Side-chain swaps in a nanobody against a Methanosphaera pseudomurein-binding protein

The starting design is a 120-residue nanobody that sits on its target, a pseudomurein-binding protein from Methanosphaera, mainly through CDR3 and a few framework residues. Every structure and outcome here is a computed prediction, with no measured affinity behind it. Numbering is sequential along each chain, not an antibody scheme.

Target, possibly one domain of the protein: MKIKKRIKAKLTKNEYRSIVDKVIQYNQRHGKLPTYITFEDEKIYKNEYMEAIEYANKFILENGRNPEKVVIYEKKHNH

Starting nanobody: QVQLVESGGGLVQPGGSLRLSCAASGFSISSDSMSWVRQAPGEGFEWVSSILSDGSTYDGDSAKGRFTTSRDDAKNTLYLQMSNLQPEDTGVYYCATWKFLEGIWIIYSWGQGTQVTVSS

In silico complex, binder last:
Amino acid sequence: MKIKKRIKAKLTKNEYRSIVDKVIQYNQRHGKLPTYITFEDEKIYKNEYMEAIEYANKFILENGRNPEKVVIYEKKHNH
Amino acid sequence: QVQLVESGGGLVQPGGSLRLSCAASGFSISSDSMSWVRQAPGEGFEWVSSILSDGSTYDGDSAKGRFTTSRDDAKNTLYLQMSNLQPEDTGVYYCATWKFLEGIWIIYSWGQGTQVTVSS
Repeated sequence: MKIKKRIKAKLTKNEYRSIVDKVIQYNQRHGKLPTYITFEDEKIYKNEYMEAIEYANKFILENGRNPEKVVIYEKKHNH
Repeated sequence: QVQLVESGGGLVQPGGSLRLSCAASGFSISSDSMSWVRQAPGEGFEWVSSILSDGSTYDGDSAKGRFTTSRDDAKNTLYLQMSNLQPEDTGVYYCATWKFLEGIWIIYSWGQGTQVTVSS
């Protein structure tokens, strides 16, 4: 069992939307996805917020509603 | 305030027609791609159709030739015209907005759904 994932943040529905809005706004301004975004003094890196977005998409498609919570798992950041 | 509200569902006989509406508030639909999806009770979601930000439409296999997706930018509203409805079209129909960014897609907003029941 690979239970080594560490939780970086637990987002409410509104906090998740705020993170998605930051990603979209950055992309609109710069033509690329941000390497990271900042949330409550944490850096949420691209592979981390992409995983959260994939979770939220799947949840919405399976349940027909927003998830009440979205967890950001800490992931390895390499060059 | 980003919100999507579906309406226009109801009970219809096989072979009948319905027009669903999805009213958007808090954003302009003209800048986003949008989709209709549906869910029968106890089933997974099925993609019905999409309309991209450039106005192109794409239909799922179950919708081809029977359903037409359109928009009215002045009313900020998405439509699904359904014809020749059959019992297997029964379900809750949702609209959703999404963006495609660098190889990922993001469901930005989705509605509460409107019930469509096709029964003799």

CDR3 lies across the target's helical residues Val20, Ile24, Met50, Ile53, Ile60 and Leu61 and reaches its loop residue Leu33, making hydrogen bonds along the way. Binder framework residues Phe45, Tyr94 and Trp110 meet the target from Ile60 to Asn66. Each trial is built on, and compared with, the best design so far, called the current lead.

Trial 1, Ile104Leu in CDR3, is predicted to be tolerated, with no real change. Both side chains rest on target Leu33 and Met50, and leucine also reaches target Ile53. This hydrophobic patch seems to accept either isomer. The starting design remains the current lead.

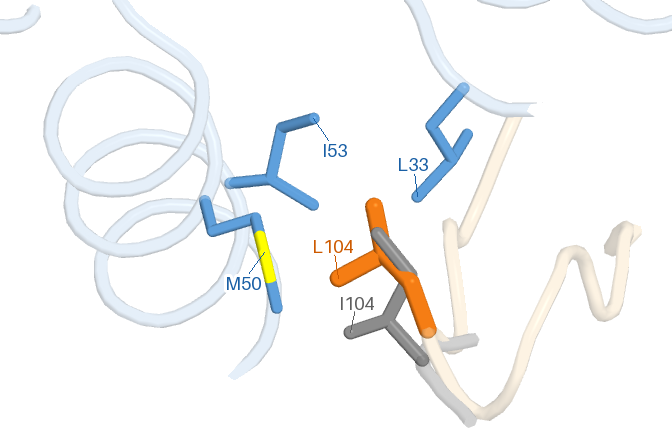
Ile104Leu beside target Leu33, Met50 and Ile53, with the old side chain gray, the new one orange and target residues blue. Throughout, dashed lines are the polar contacts of just the one model drawn; some don't hold up in repeat predictions, and the text doesn't count them.

Trial 2, Glu102Ile/Trp105Thr in CDR3, is predicted to stabilize the complex. Glu102 has a salt bridge to target Lys46, a hydrogen bond to the backbone of target Leu33 and some packing, whereas Ile102 only grazes the target. Thr105 keeps the backbone hydrogen bond to target Asn57, which needs no indole ring. Binder Ile104, Ile106 and Trp110 gain contacts with target Ile53, Ile24 and Leu61 respectively, while binder Phe45 leaves target Glu62. Closer hydrophobic packing may outweigh the lost polar bonds, though neither swap can be credited alone. Both enter the current lead.

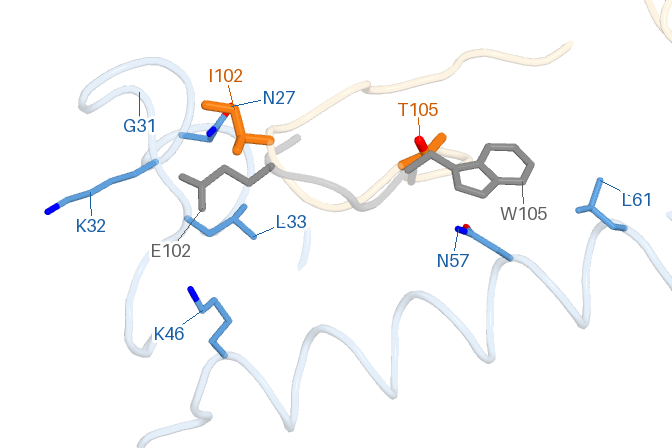
Glu102Ile/Trp105Thr with target residues including Lys32, Leu33, Lys46 and Asn57.

Trial 3, Gly103Leu/Ile104Ser/Ile106Asn/Tyr108Phe in CDR3, brings a large predicted loss, and the variant cannot be placed reliably on the target. In the lead, Ile104 and Ile106 cover hydrophobic surface, the latter at target Val20, Ile24 and Ile53, which serine and asparagine would suit poorly. Phenylalanine also lacks the hydroxyl with which Tyr108 bonds to target Asp21. Any of the four swaps could contribute, and none is kept.

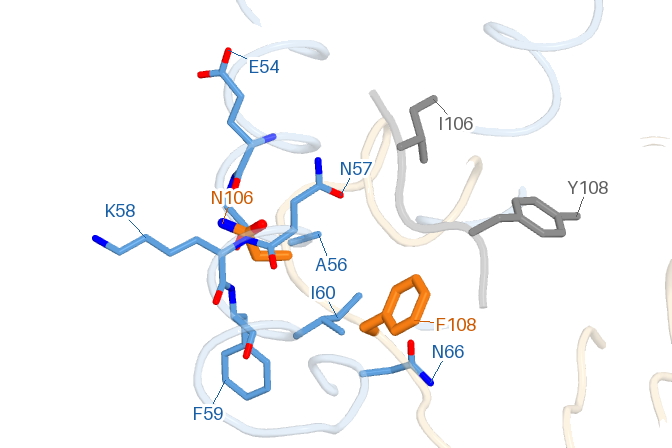
Tyr108Phe and Ile106Asn laid onto the lead's pose, with target Glu54 through Ile60 and Asn66.

Trial 4, Ile107Arg, is predicted to destabilize the complex severely, leaving its arrangement uncertain. Ile107 lies against target Asn57, Ile60 and Leu61 while its backbone hydrogen-bonds to Asn57. A long, charged side chain probably cannot reproduce that compact nonpolar fit. Isoleucine stays.

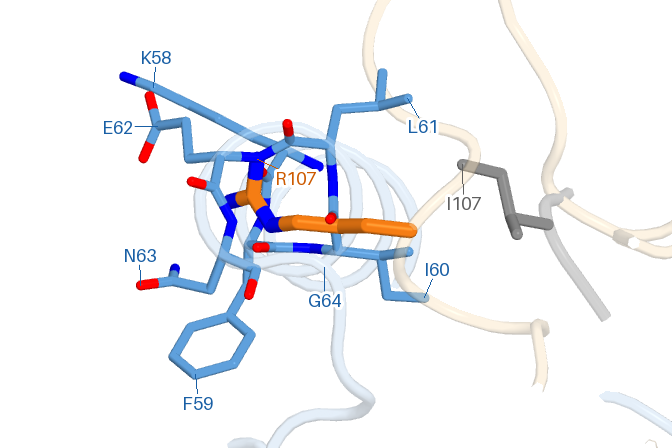
Ile107Arg laid onto the lead's pose, with target Lys58 through Gly64.

Trial 5, Tyr108Pro, is predicted to be highly damaging, and no dependable binding geometry emerges. Tyr108 spreads over target Arg17, Val20, Asp21 and Ile24, bonding to Asp21 through its side chain and to Arg17 through its backbone. Proline offers neither the aromatic face nor the hydroxyl, and it constrains the backbone, any of which could explain the loss. The lead is unchanged.

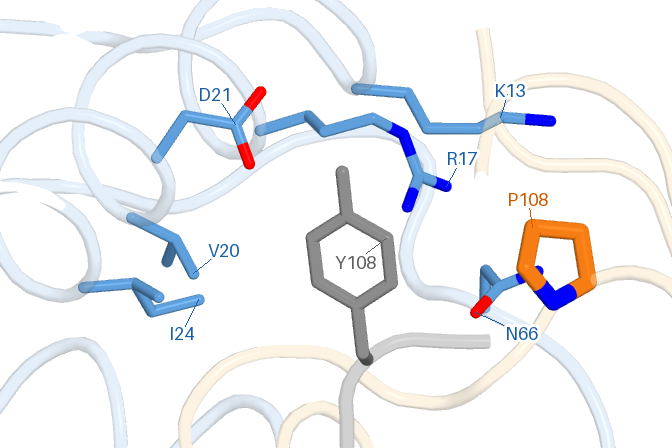
Tyr108Pro laid onto the lead's pose, near target Arg17, Val20, Asp21 and Ile24.

Trial 6, Ile102Leu/Ile107Met, gives a steep predicted loss with no trustworthy model of the complex. Ile102 hardly meets the target, so suspicion falls on position 107, although the pair does not isolate it. Methionine is nonpolar but flexible and unbranched, hinting that shape also matters beside target Ile60 and Leu61. Both swaps are dropped.

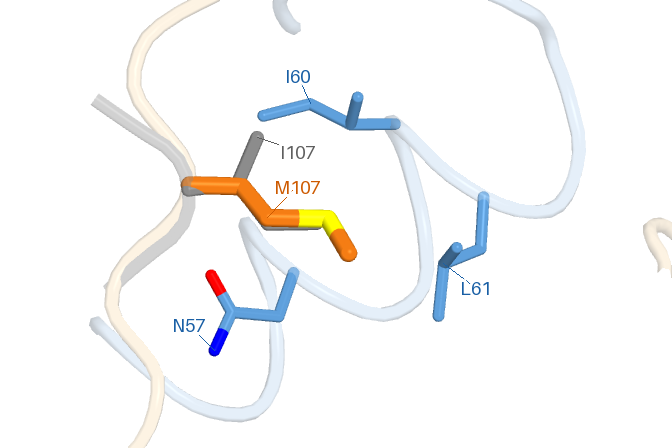
Ile107Met with target Asn57, Ile60 and Leu61.

Trial 7, Tyr58Asp in CDR2, is predicted to be advantageous. Neither residue makes a lasting contact with the target, so the contacts do not explain the gain. The target is rich in lysine, and added negative charge might help at a distance, but that is conjecture. Asp58 joins the current lead.

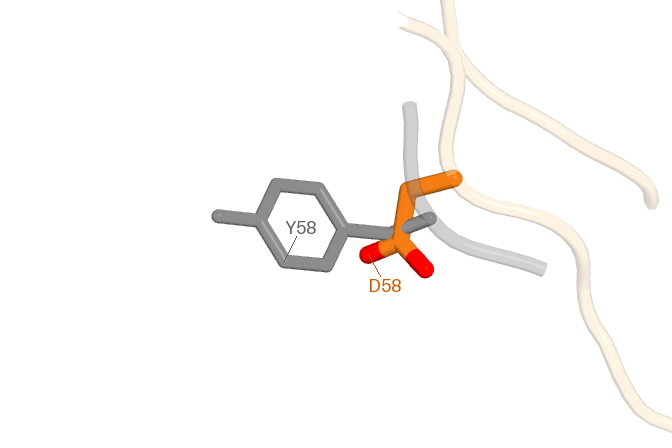
Tyr58Asp, with no target residue near enough to draw.

Trial 8, Leu101Asn/Gly103Tyr/Ile106Leu/Tyr108Glu in CDR3, is predicted to destabilize the complex greatly, and its placement becomes unreliable. Asparagine replaces a leucine that touches target Ile24, Asn27 and Leu33, and tyrosine adds bulk where glycine skims target Met50. Position 106 changes shape, while glutamate removes the ring at 108 and would put a negative charge near target Asp21. The causes cannot be separated, and the lead stands.

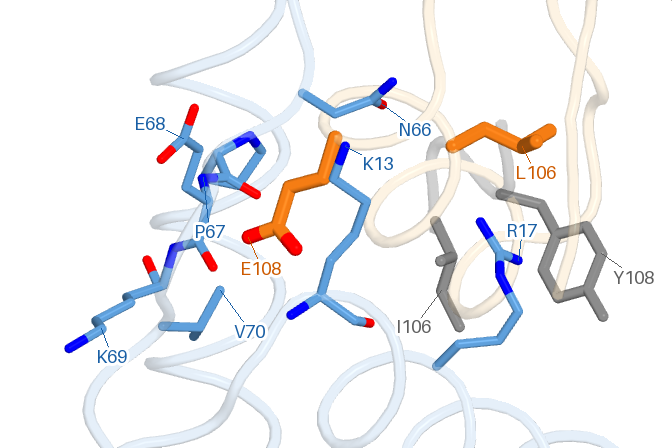
Tyr108Glu and Ile106Leu laid onto the lead's pose, with target Lys13, Arg17 and Asn66 through Val70.

Trial 9, Phe100Arg in CDR3, comes out as a predicted loss. Neither side chain engages the target steadily, and the only new contact, binder Phe45 with target Asn63, does not account for the result. Phenylalanine may help support the loop's own shape, so the effect could be indirect. Phe100 is retained.

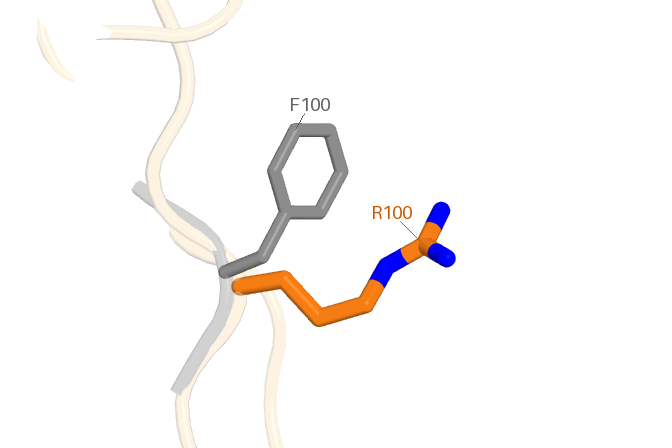
Phe100Arg, with no target residue close enough to show.

Trial 10, Asp32Phe in CDR1, yields a predicted gain. Aspartate has no stable contact, whereas the phenyl ring settles on target Ile24 as binder Leu101 lets go of it. An aromatic face plausibly covers this nonpolar helix residue well, and it gives CDR1 a share of the interface. Phe32 is carried into the current lead.

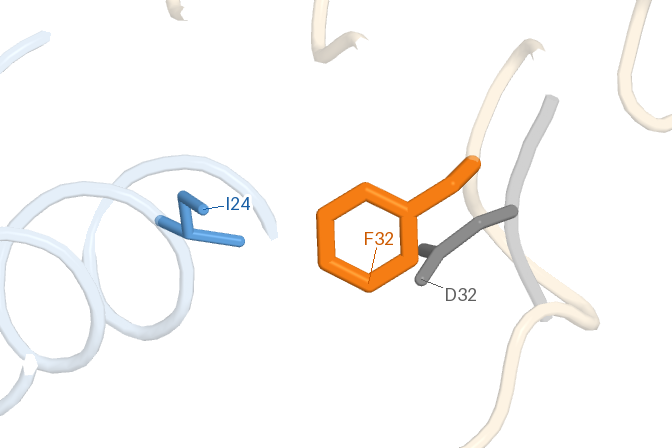
Asp32Phe beside target Ile24.

Trial 11, Leu101Ile/Ile102Leu, is predicted to be roughly neutral. Ile101 keeps target Asn27 and Leu33 and adds Ile24, and Leu102 leans on target Lys32. Meanwhile binder Ile104 loses target Ile53, and binder Ile106 and Tyr108 lose target Ile24, so the changes may cancel. That Leu102 is tolerated here further implicates Met107 in trial 6. The pair is not adopted.

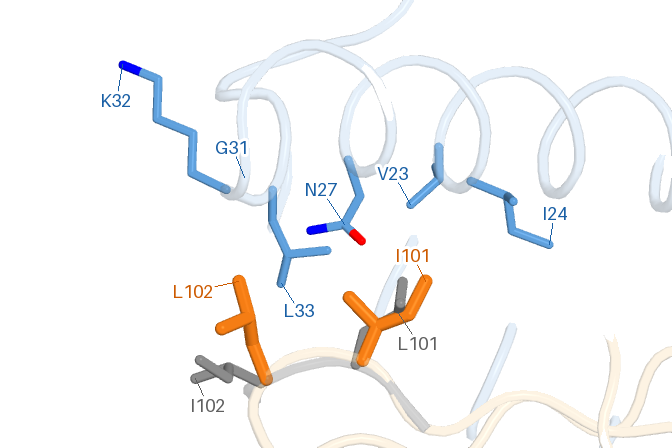
Leu101Ile/Ile102Leu with target residues including Ile24, Asn27, Lys32 and Leu33.

Trial 12, Ser31Thr/Tyr108Lys, is predicted to be very damaging, with no well-defined complex. Ser31 in CDR1 only brushes target Gln28, making position 108 the likelier cause. Lysine could in principle pair with target Asp21, but it lacks tyrosine's flat surface for target Val20 and Ile24 and would sit near the positive target Arg17. Neither swap is kept.

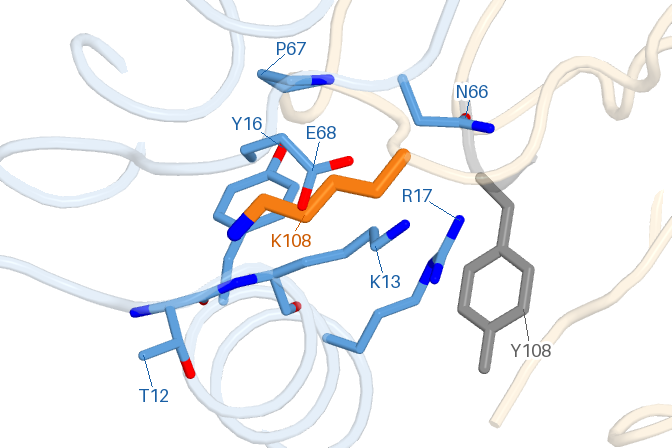
Tyr108Lys laid onto the lead's pose, with target residues including Lys13, Tyr16, Arg17 and Asn66.

Trial 13, Ser28Thr in CDR1, leaves predicted binding essentially unchanged. Both small hydroxyl side chains stay clear of steady contact with the target. Binder Phe32 loses its contact with target Ile24 at no evident cost, a caution against reading much into that one contact. The lead keeps Ser28.

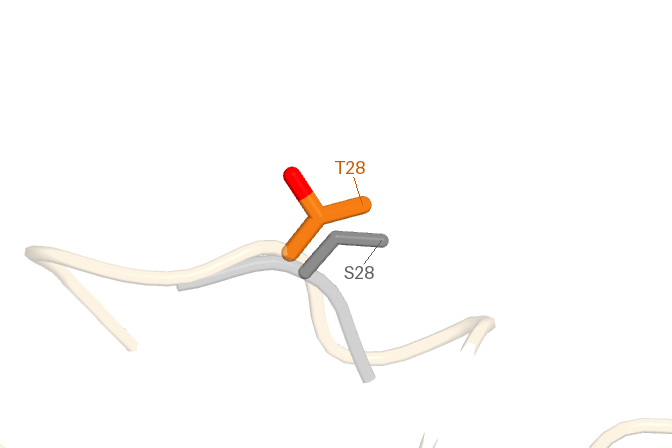
Ser28Thr, with no target residue within drawing range.

Trial 14, Ile107Thr, causes a large predicted loss, and the nanobody finds no convincing position. Threonine keeps isoleucine's beta branch but is shorter and polar, so it presumably covers target Ile60 and Leu61 less well. Branching alone appears insufficient, and Ile107 remains.

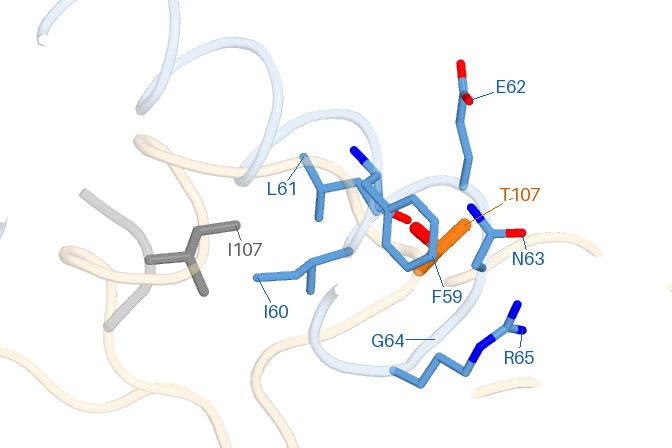
Ile107Thr laid onto the lead's pose, with target Phe59 through Arg65.

Trial 15, Ile106Trp, is predicted to destabilize the complex sharply, leaving the binding mode unresolved. Ile106 fits among target Val20, Ile24 and Ile53, where two helices meet. Tryptophan is also hydrophobic, but its rigid double ring is probably the wrong size and shape for that space. The swap is discarded.

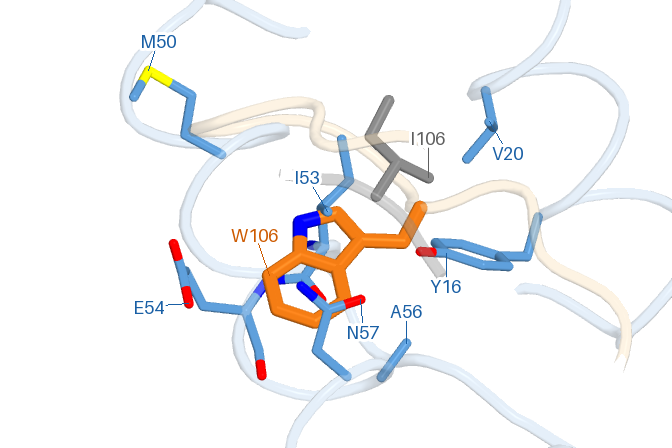
Ile106Trp laid onto the lead's pose, with target residues including Val20, Met50, Ile53 and Asn57.

Trial 16, Phe32Trp/Leu101Tyr/Ile107Leu/Ser109Ala, is a major predicted loss, without a reliable model of the interface. Larger rings replace Phe32, on target Ile24, and Leu101, on target Asn27 and Leu33, and may crowd one another. Leucine moves the branch point at 107, while Ser109 has only glancing contacts to lose. The result fits a strict shape preference at 107 but cannot establish it. The lead is unaltered.

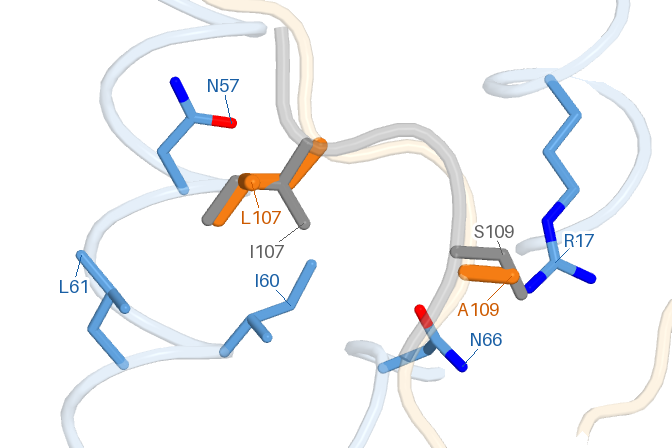
Ile107Leu and Ser109Ala with target Arg17, Asn57, Ile60, Leu61 and Asn66.

Trial 17, Met34Gln/Leu52Ser/Ser53Glu/Ile104Leu, is predicted to stabilize the complex. Binder positions 34 in CDR1 and 52 and 53 in CDR2 have no steady target contact before or after. Leu104 touches the same target Leu33, Met50 and Ile53 as isoleucine, and that swap alone was neutral in trial 1. The contacts leave the gain unexplained, though a more polar, more negative binder surface might contribute. All four swaps are carried forward.

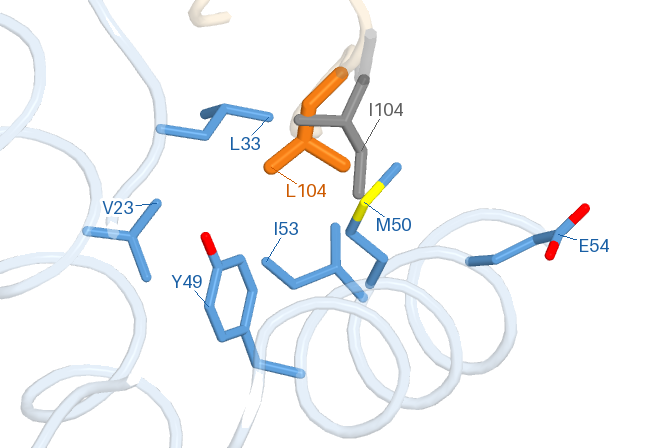
Ile104Leu with target residues including Leu33, Met50 and Ile53.

The best design overall carries Asp32Phe/Met34Gln/Leu52Ser/Ser53Glu/Tyr58Asp/Glu102Ile/Ile104Leu/Trp105Thr. It shows a large predicted gain over the start, and its interface is modelled with confidence.

Final nanobody: QVQLVESGGGLVQPGGSLRLSCAASGFSISSFSQSWVRQAPGEGFEWVSSISEDGSTDDGDSAKGRFTTSRDDAKNTLYLQMSNLQPEDTGVYYCATWKFLIGLTIIYSWGQGTQVTVSS

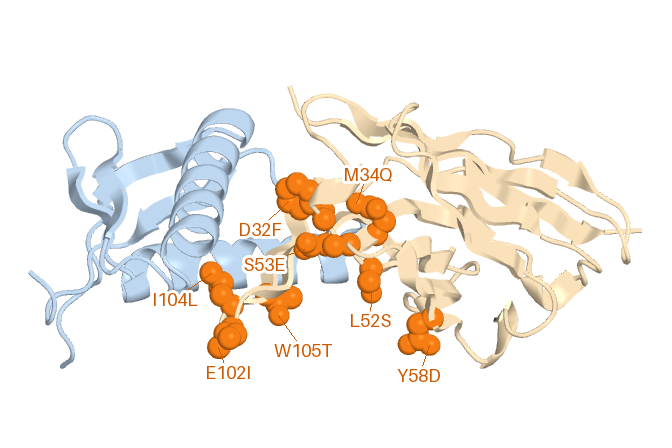
The whole final complex, with the target pale blue, the binder pale orange and side chains that differ from the start as orange spheres.

Against this target, the predictions favor a CDR3 that lays closely fitted nonpolar side chains across the helices. The core is binder Ile106 among target Val20, Ile24 and Ile53, binder Ile107 on target Ile60 and Leu61, and binder Tyr108, which combines ring packing with a hydrogen bond to target Asp21. The binder backbone at 105 and 107 bonds to target Asn57, and framework Phe45 and Trp110, never varied, cover the region around target Leu61 and Gly64.

Around that core, the predictions favor leucine or isoleucine at binder 101 and 104, facing target Leu33, and phenylalanine at binder 32, near target Ile24. Binder 102 needs no salt bridge when paired with threonine at 105. Polar or acidic swaps away from the interface accompany predicted gains, for uncertain reasons. The changes to avoid are arginine at binder 100, extra bulk at 106, a charged or polar residue at 107 and proline at 108. More broadly, every variant that alters 106, 107 or 108 is predicted to fare far worse, although many of them carry other swaps too.